How can a nanobody grip a surface that mixes exposed backbone, which needs hydrogen-bond partners, with oily side chains and acidic groups? That was the problem posed by a site spanning helix, strands and loops on hydroxypyruvate isomerase from Puniceispirillum. Every structure and effect on binding described here came from computation, not from laboratory measurement.

Target sequence: MKAVYIFMASLWLVIMPHHVSASNLDAVTKAQLQTTMITFLEEAADEAGAFGVIERDTGVRVAVFPGAIHPRIIPYGTDYFLCIEMFDAAGKKYEADFLVRNGTNGWMVVDVMMNQRDLLRKAIANSGS

Starting nanobody: QVQLVESGGGLVQAGGSLRLSCAASGFIFEKSYMYWYRQAPGKEREWVAAIISSLGITRYADSVKGRFTISRDNAKNTVYLQMNSLKPEDTAVYYCNVLGRRGSSSPGQYWGQGTQVTVSA

The predicted pose of the binder on its target:
């Protein structure tokens, strides 16, 4: 199990020069962040187990379910962005980005960006300014 | 240690059936999201089926609905994918994926090493 994370994290970081190392974030903290996002989704789920999002281009509510968590965790100040695949019933993929903060009562989701990869890129580019 | 081991893959003729298993150790199934993914050569990994353990709900990609069934056996810590009416386009490596939630013994995301399914015409 550890070797799989190390290989993927190392390969990812070598290809992306603006990201120094995922190894700065220990395994316990990484798991806590990922679990926080999944717990948020489960608590927000409707009776069918779906997380409802309003699609930006159409204004239509789409029911989606969580899929694989992307291994990249991006620091944003004292917060962290996590990315997860989500899928509708037809199998159409959505990319969701969650901003997770260590609040007074532990880790919590403080922002959700559904299919807003351009906004995520702008946020990362402006971090530290 | 969390370990996920897929099995049950193999070579089968179109129209045939296979049952994949994903045996898990080191975590509590009832608090996890369980998935099957597949990856064909030269293609991106795609979602196939899900069982949302805490809600008891199953979901399928359109390409497999009516042909595949995901299930679990909590006593054996095992998730199954029953694959019926197999087609050559189902040929792929099938992966088990587990997301543990807060309060589980092993929170986080875990992948198995995969099992090959080959469907001949």
């Amino acid at each position: 199990m550890k070797a799989v994370y190390i290989f993927m994290a190392s390969l990812w970081l070598v290809i992306m020069p603006h990201h120094v190392s995922a190894s700065n974030l220990d395994a316990v903290t990484k798991a806590q962040l990922q679990t926080t996002m999944i717990t948020f989704l489960e608590e927000a789920a409707d009776e069918a187990g779906a997380f409802g999002v309003i699609e930006r281009d159409t204004g239509v509510r789409v029911a989606v379910f969580p899929g694989a968590i992307h291994p990249r965790i991006i620091p944003y100040g004292t917060d962290y962005f996590l990315c997860i695949e989500m899928f509708d019933a037809a199998g159409k993929k959505y990319e969701a980005d969650f901003l997770v903060r260590n609040g007074t009562n532990g880790w919590m989701v403080v922002d959700v960006m559904m299919n807003q990869r351009d906004l995520l890129r702008k946020a990362i580019a402006n971090s530290g300014s | 240690q969390v370990q996920l081991v897929e099995s049950g893959g193999g070579l089968v003729q179109a129209g045939g059936s296979l049952r994949l298993s994903c045996a898990a150790s080191g975590f509590i199934f009832e608090k996890s999201y369980m998935y099957w993914y597949r990856q064909a050569p030269g293609k991106e990994r795609e979602w196939v089926a899900a069982i949302i353990s805490s809600l008891g709900i199953t979901r399928y990609a359109d390409s497999v609905k009516g042909r595949f069934t995901i299930s679990r056996d909590n006593a054996k810590n095992t998730v199954y994918l029953q694959m019926n009416s197999l087609k050559p386009e189902d040929t792929a490596v099938y992966y088990c994926n587990v997301l543990g939630r807060r309060g589980s013994s092993s929170p986080g995301q875990y992948w198995g090493q995969g099992t090959q399914v080959t469907v001949s015409a």

Numbering ran sequentially along each chain, not by an antibody scheme. Each candidate was made from, and compared with, the best design so far, called the parent.

## Candidate 1: positions 55 and 108

L to G at position 55, with G to A at position 108, ranked worse. In the parent, L55 of CDR2 rested against target G49, while G108 of CDR3 only grazed target A31, Q34 and T35. The candidate could not be placed reliably, so lost leucine packing was only a possible cause.

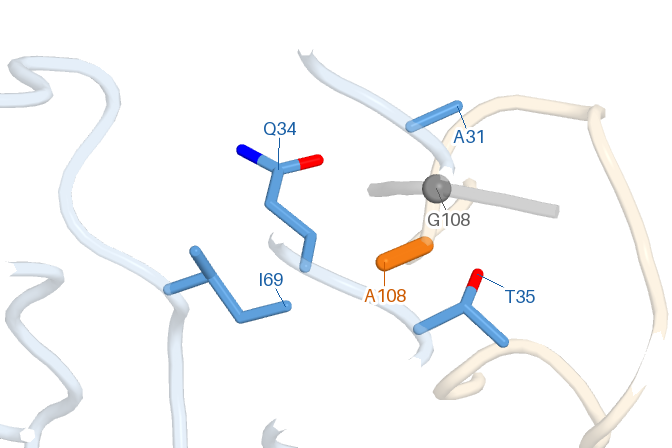
G to A at position 108 near target A31, Q34 and T35, with old side chains gray, new ones orange and target residues blue. In every panel, a dashed line is a polar contact in that particular model; the text goes by what most predictions agree on, which may be fewer bonds.

## Candidate 2: positions 59 and 102

R to I at position 59 and R to T at position 102 were expected to enhance affinity greatly. Binder R59 had hydrogen-bonded to the backbone of target A48 and touched F65; isoleucine lay against target F65 and A89, a nonpolar patch that plausibly suited it better. Binder T102 gave up the arginine's hydrogen bonds to target T36 and W107.

The nanobody also shifted, its Y33 and K65 gaining hydrogen bonds to the target backbone at G49 and A90, respectively. Neither mutation could be credited alone, and both were carried forward.

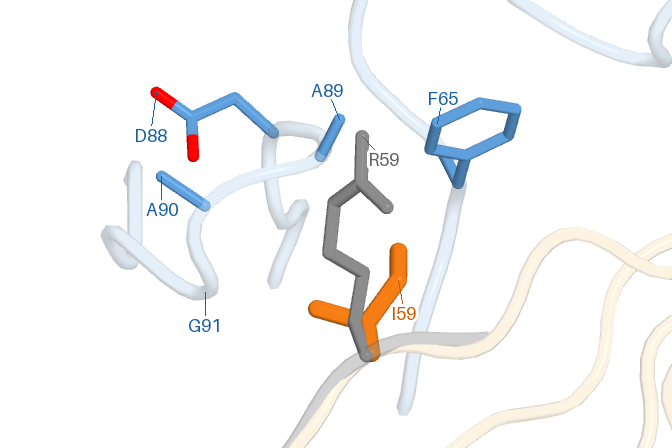
R to I at position 59 near target F65 and A89, with the old binder laid onto the new pose.

## Candidate 3: positions 55 and 59

Pairing L to G at position 55 with I to R at position 59 ranked far worse. The parent's L55 now touched target E47 and A48, and its I59 covered F65 and A89. No dependable structure emerged, but removing both hydrophobic side chains probably undermined CDR2 packing.

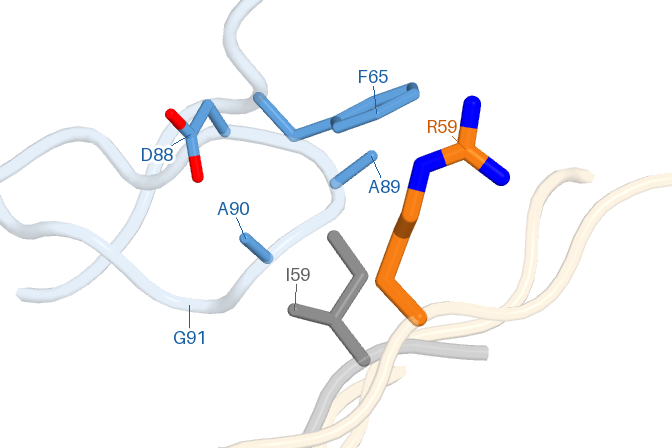
I to R at position 59 beside target F65 and A89.

## Candidate 4: positions 99 and 107

L to R at position 99 plus P to A at position 107 was expected to reduce affinity sharply. Binder L99 had sat against target I38 and P66, and binder P107 against helix residues T35, I38 and T39. The new arrangement was uncertain, though a charge would be poorly accommodated among the leucine's nonpolar neighbours.

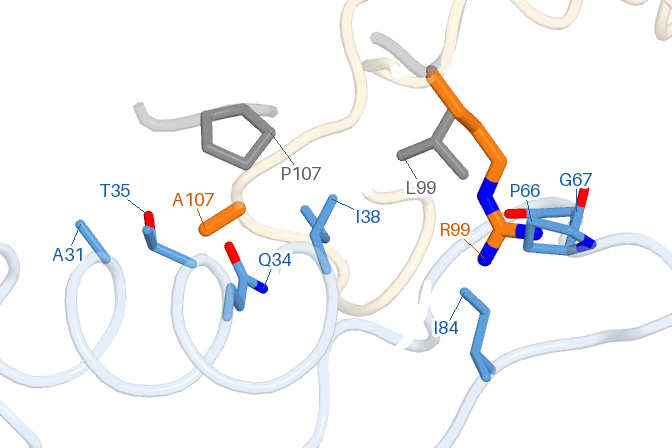
L to R at position 99 and P to A at position 107, laid onto the parent's pose near target T35, I38 and P66.

## Candidate 5: positions 57 and 109

With I to L at position 57 and Q to M at position 109, the candidate ranked far worse. Binder I57 had contacted target A48, while Q109 hydrogen-bonded to the target backbone at G67 and I69. Methionine lacks the amide for those bonds, a likely cost that no trustworthy pose was available to confirm.

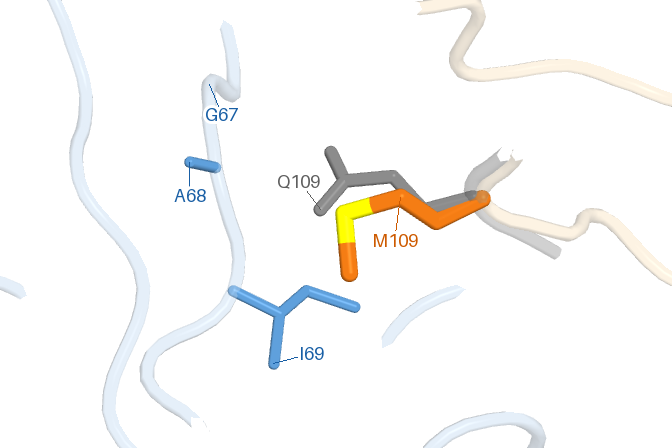
Q to M at position 109, laid onto the parent's pose near target G67, A68 and I69.

## Candidate 6: positions 55 and 57

L to I at position 55 and I to N at position 57 left the ranking about level, and the parent stayed. Binder I55 still met target A48, though not E47, and N57 merely brushed A48. Close packing from position 57 therefore seemed dispensable.

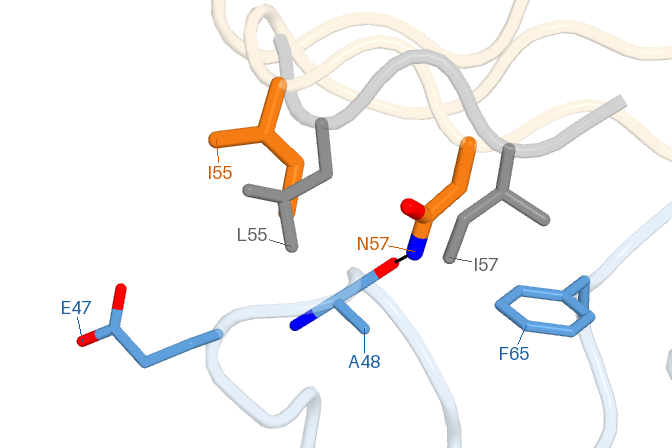
L to I at position 55 and I to N at position 57 beside target E47, A48 and F65.

## Candidate 7: positions 33 and 107

Y to S at position 33, combined with P to Y at position 107, was expected to reduce affinity. Serine lost the ring's packing on target G49, F65 and P66, and its hydrogen bond to G49. Binder Y107 hydrogen-bonded to target E42, but binder R101 lost its salt bridge there. The gains apparently fell short of the losses.

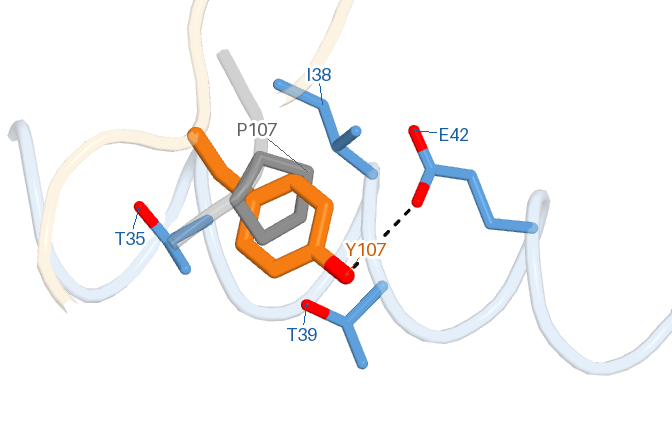
P to Y at position 107 near target T35, I38 and E42.

## Candidate 8: positions 35 and 107

Y to F at position 35 and P to G at position 107 ranked far worse. Phenylalanine lacked the hydroxyl through which binder Y35 bonded to the backbone of target P66, and glycine left no side chain against the target helix. Either loss might have mattered; the pose was unresolved.

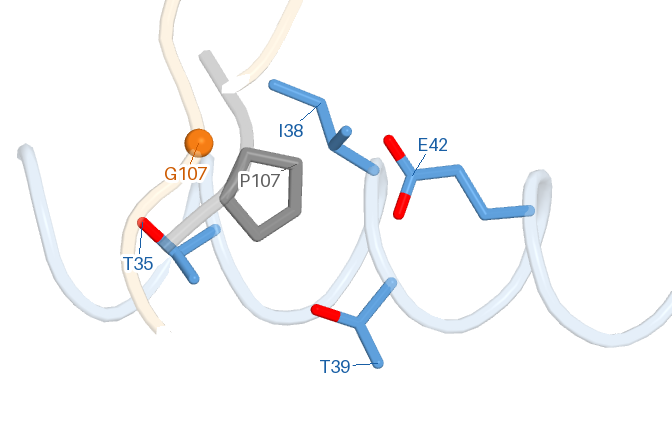
P to G at position 107 beside target T35, I38 and T39.

## Candidate 9: positions 35 and 99

For Y to F at position 35 with L to F at position 99, a large reduction in affinity was predicted. Again no reliable pose resulted. The hydroxyl serving target P66 was missing, and a rigid ring may have fitted badly where binder L99 had met target I38 and P66.

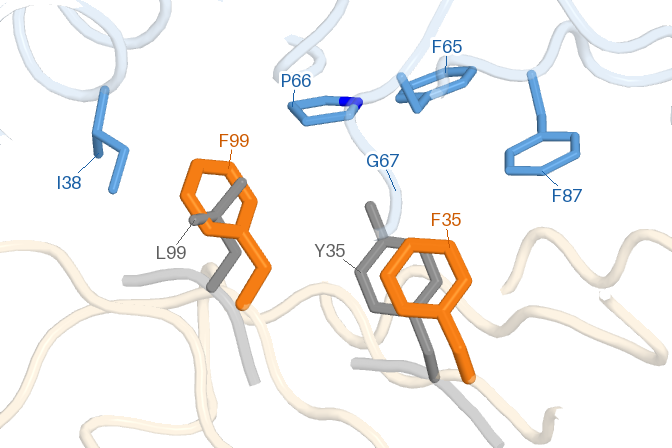
Y to F at position 35 and L to F at position 99 near target I38, P66 and G67.

## Candidate 10: positions 35 and 107

Y to H at position 35 and P to A at position 107 ranked far better, and both entered the parent. Binder H35 kept the hydrogen bond to target P66, which a phenylalanine side chain could not make. Binder A107 still touched target T35 and I38 and added a backbone hydrogen bond to T35, plausibly because alanine has the NH that proline lacks.

Binder L99 also reached target I69, while Q109 lost its bond to target G67. In hindsight, R99 was the likelier problem in candidate 4.

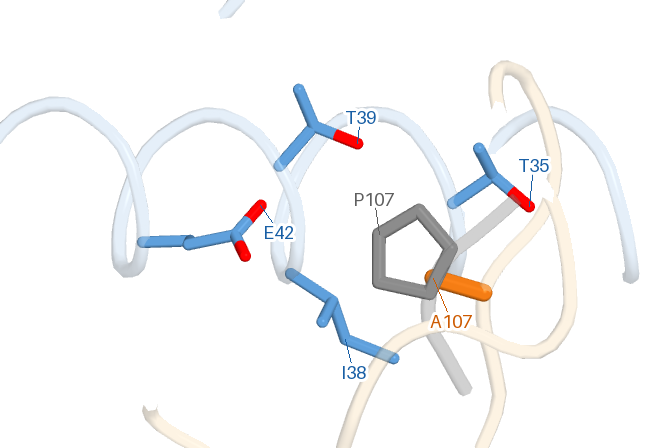
P to A at position 107 next to target T35 and I38.

## Candidate 11: positions 101 and 108

R to T at position 101, alongside G to W at position 108, ranked worse. The tryptophan settled against target Q34 and I38, but threonine lost the arginine's packing and salt bridge with target E42. The added bulk apparently did not compensate.

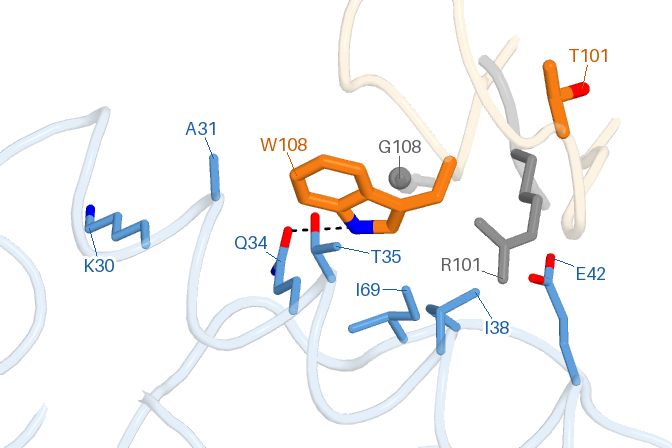
R to T at position 101 and G to W at position 108 near target Q34, I38 and E42.

## Candidate 12: positions 54 and 101

S to R at position 54 and R to Q at position 101 were expected to leave affinity about unchanged, and neither was kept. Position 54 made no lasting contact either way. Binder Q101 traded the salt bridge for a hydrogen bond from its backbone to target E42, suggesting that positive charge at 101 was optional.

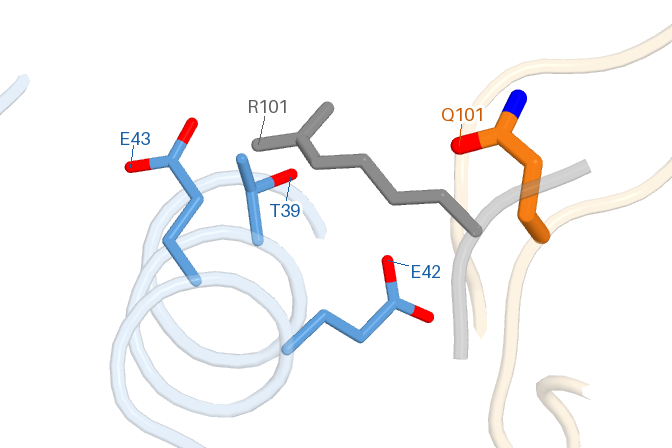
R to Q at position 101 beside target T39, E42 and E43.

## Candidate 13: positions 31 and 33

K to M at position 31 with Y to F at position 33 roughly tied the parent, which was retained. Binder K31 had only skimmed target E42, and methionine found no steady partner. Binder F33 lost the bond to target G49 but lay against L41, E42 and P66, so the ring seemed more useful than its hydroxyl.

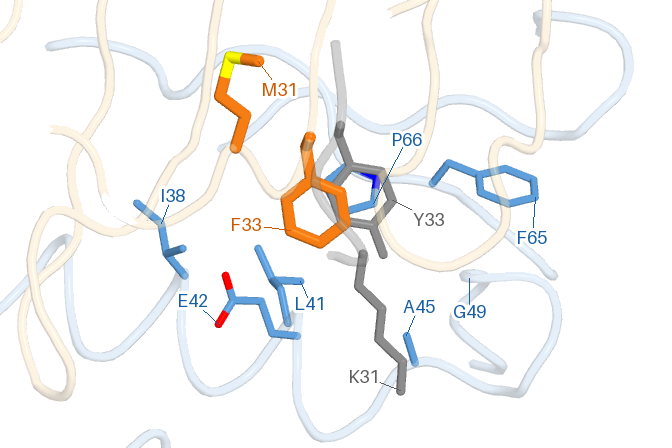
K to M at position 31 and Y to F at position 33 near target L41, E42, G49 and P66.

## Candidate 14: positions 97 and 101

N to F at position 97 and R to F at position 101 were expected to enhance affinity, and both were adopted. Binder N97 had hardly reached target A68, whereas F97 covered G67 and A68, small residues that let a flat ring approach closely. Binder F101 exchanged the salt bridge for packing along target I38, T39 and E42. Broader coverage probably outweighed the lost charge pair.

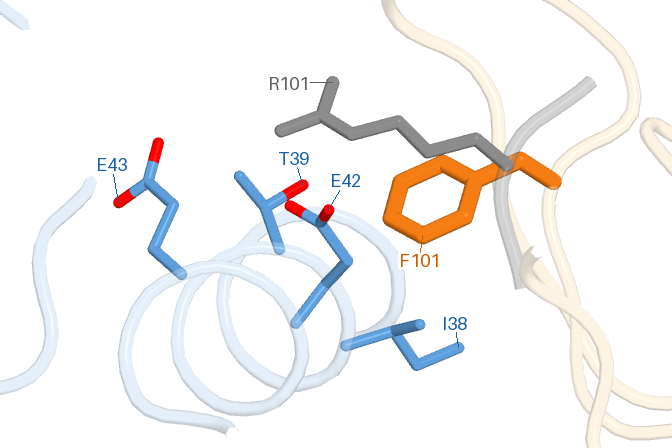
R to F at position 101 near target I38, T39 and E42.

## Candidate 15: positions 97 and 105

F to N at position 97, together with S to P at position 105, ranked worse. Packing from position 97 on target G67 and A68 faded, and binder F101 lost target T39. Since binder S105 had scarcely touched target T35, this supported a role for F97, although proline could also have altered the loop.

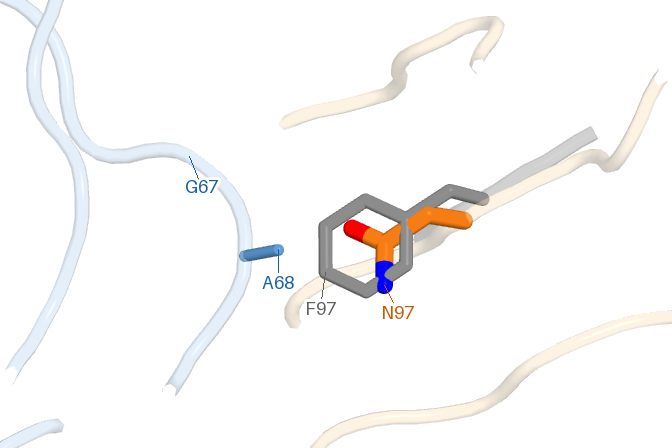
F to N at position 97 beside target G67 and A68.

## Candidate 16: positions 57 and 99

I to L at position 57 and L to P at position 99 were expected to reduce affinity greatly. Binder L57 contacted target F65 instead of A48, while binder I59 lost F65. Proline made only glancing contacts where binder L99 had engaged target I38, P66 and I69. Either disruption could have contributed.

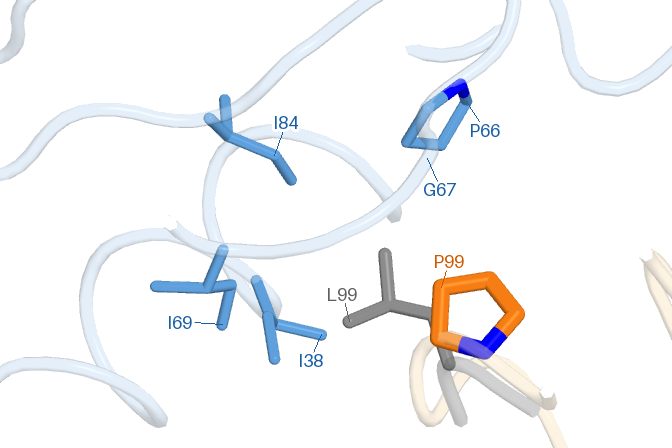
L to P at position 99 near target I38, P66 and I69.

## The resulting design

Candidate 14 was the best overall and ranked far better than the start, carrying the new residues H35, I59, F97, F101, T102 and A107.

Final nanobody: QVQLVESGGGLVQAGGSLRLSCAASGFIFEKSYMHWYRQAPGKEREWVAAIISSLGITIYADSVKGRFTISRDNAKNTVYLQMNSLKPEDTAVYYCFVLGFTGSSSAGQYWGQGTQVTVSA

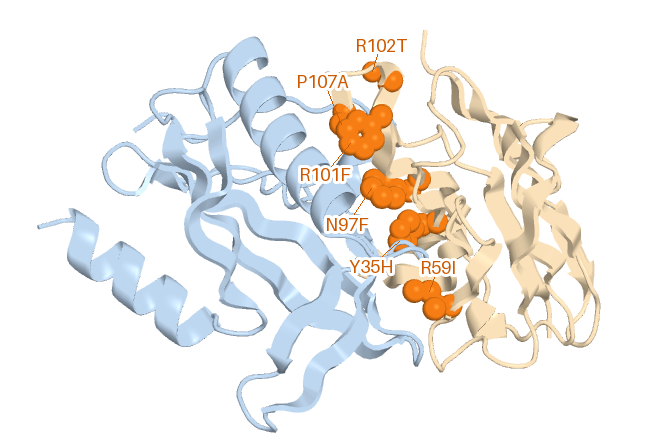
The whole final complex, with the target pale blue, the binder pale orange and side chains that differ from the start as orange spheres.

Because mutations came in pairs, preferences at single positions remained inferences. The predictions favored nonpolar coverage: binder I59 on target F65, F87 and A89, binder L99 on target I38, P66 and I69, and aromatic rings at binder positions 33, 97 and 101. They also favored hydrogen bonds from binder H35 and Q109 to the target backbone at P66 and I69, and a small alanine at 107 whose backbone could bond to target T35. Framework residues Y37, W47, K65 and W111 added contacts but were never varied.

The predictions disfavored candidates with arginine, phenylalanine or proline at binder position 99, or with side chains unable to donate a hydrogen bond at 35 or 109. Serine at 33, glycine at 55 or 107, leucine at 57 and arginine at 59 likewise accompanied poorer rankings. Overall, the modelled site preferred closely fitted hydrophobic side chains, with polar groups placed where they could meet its exposed backbone.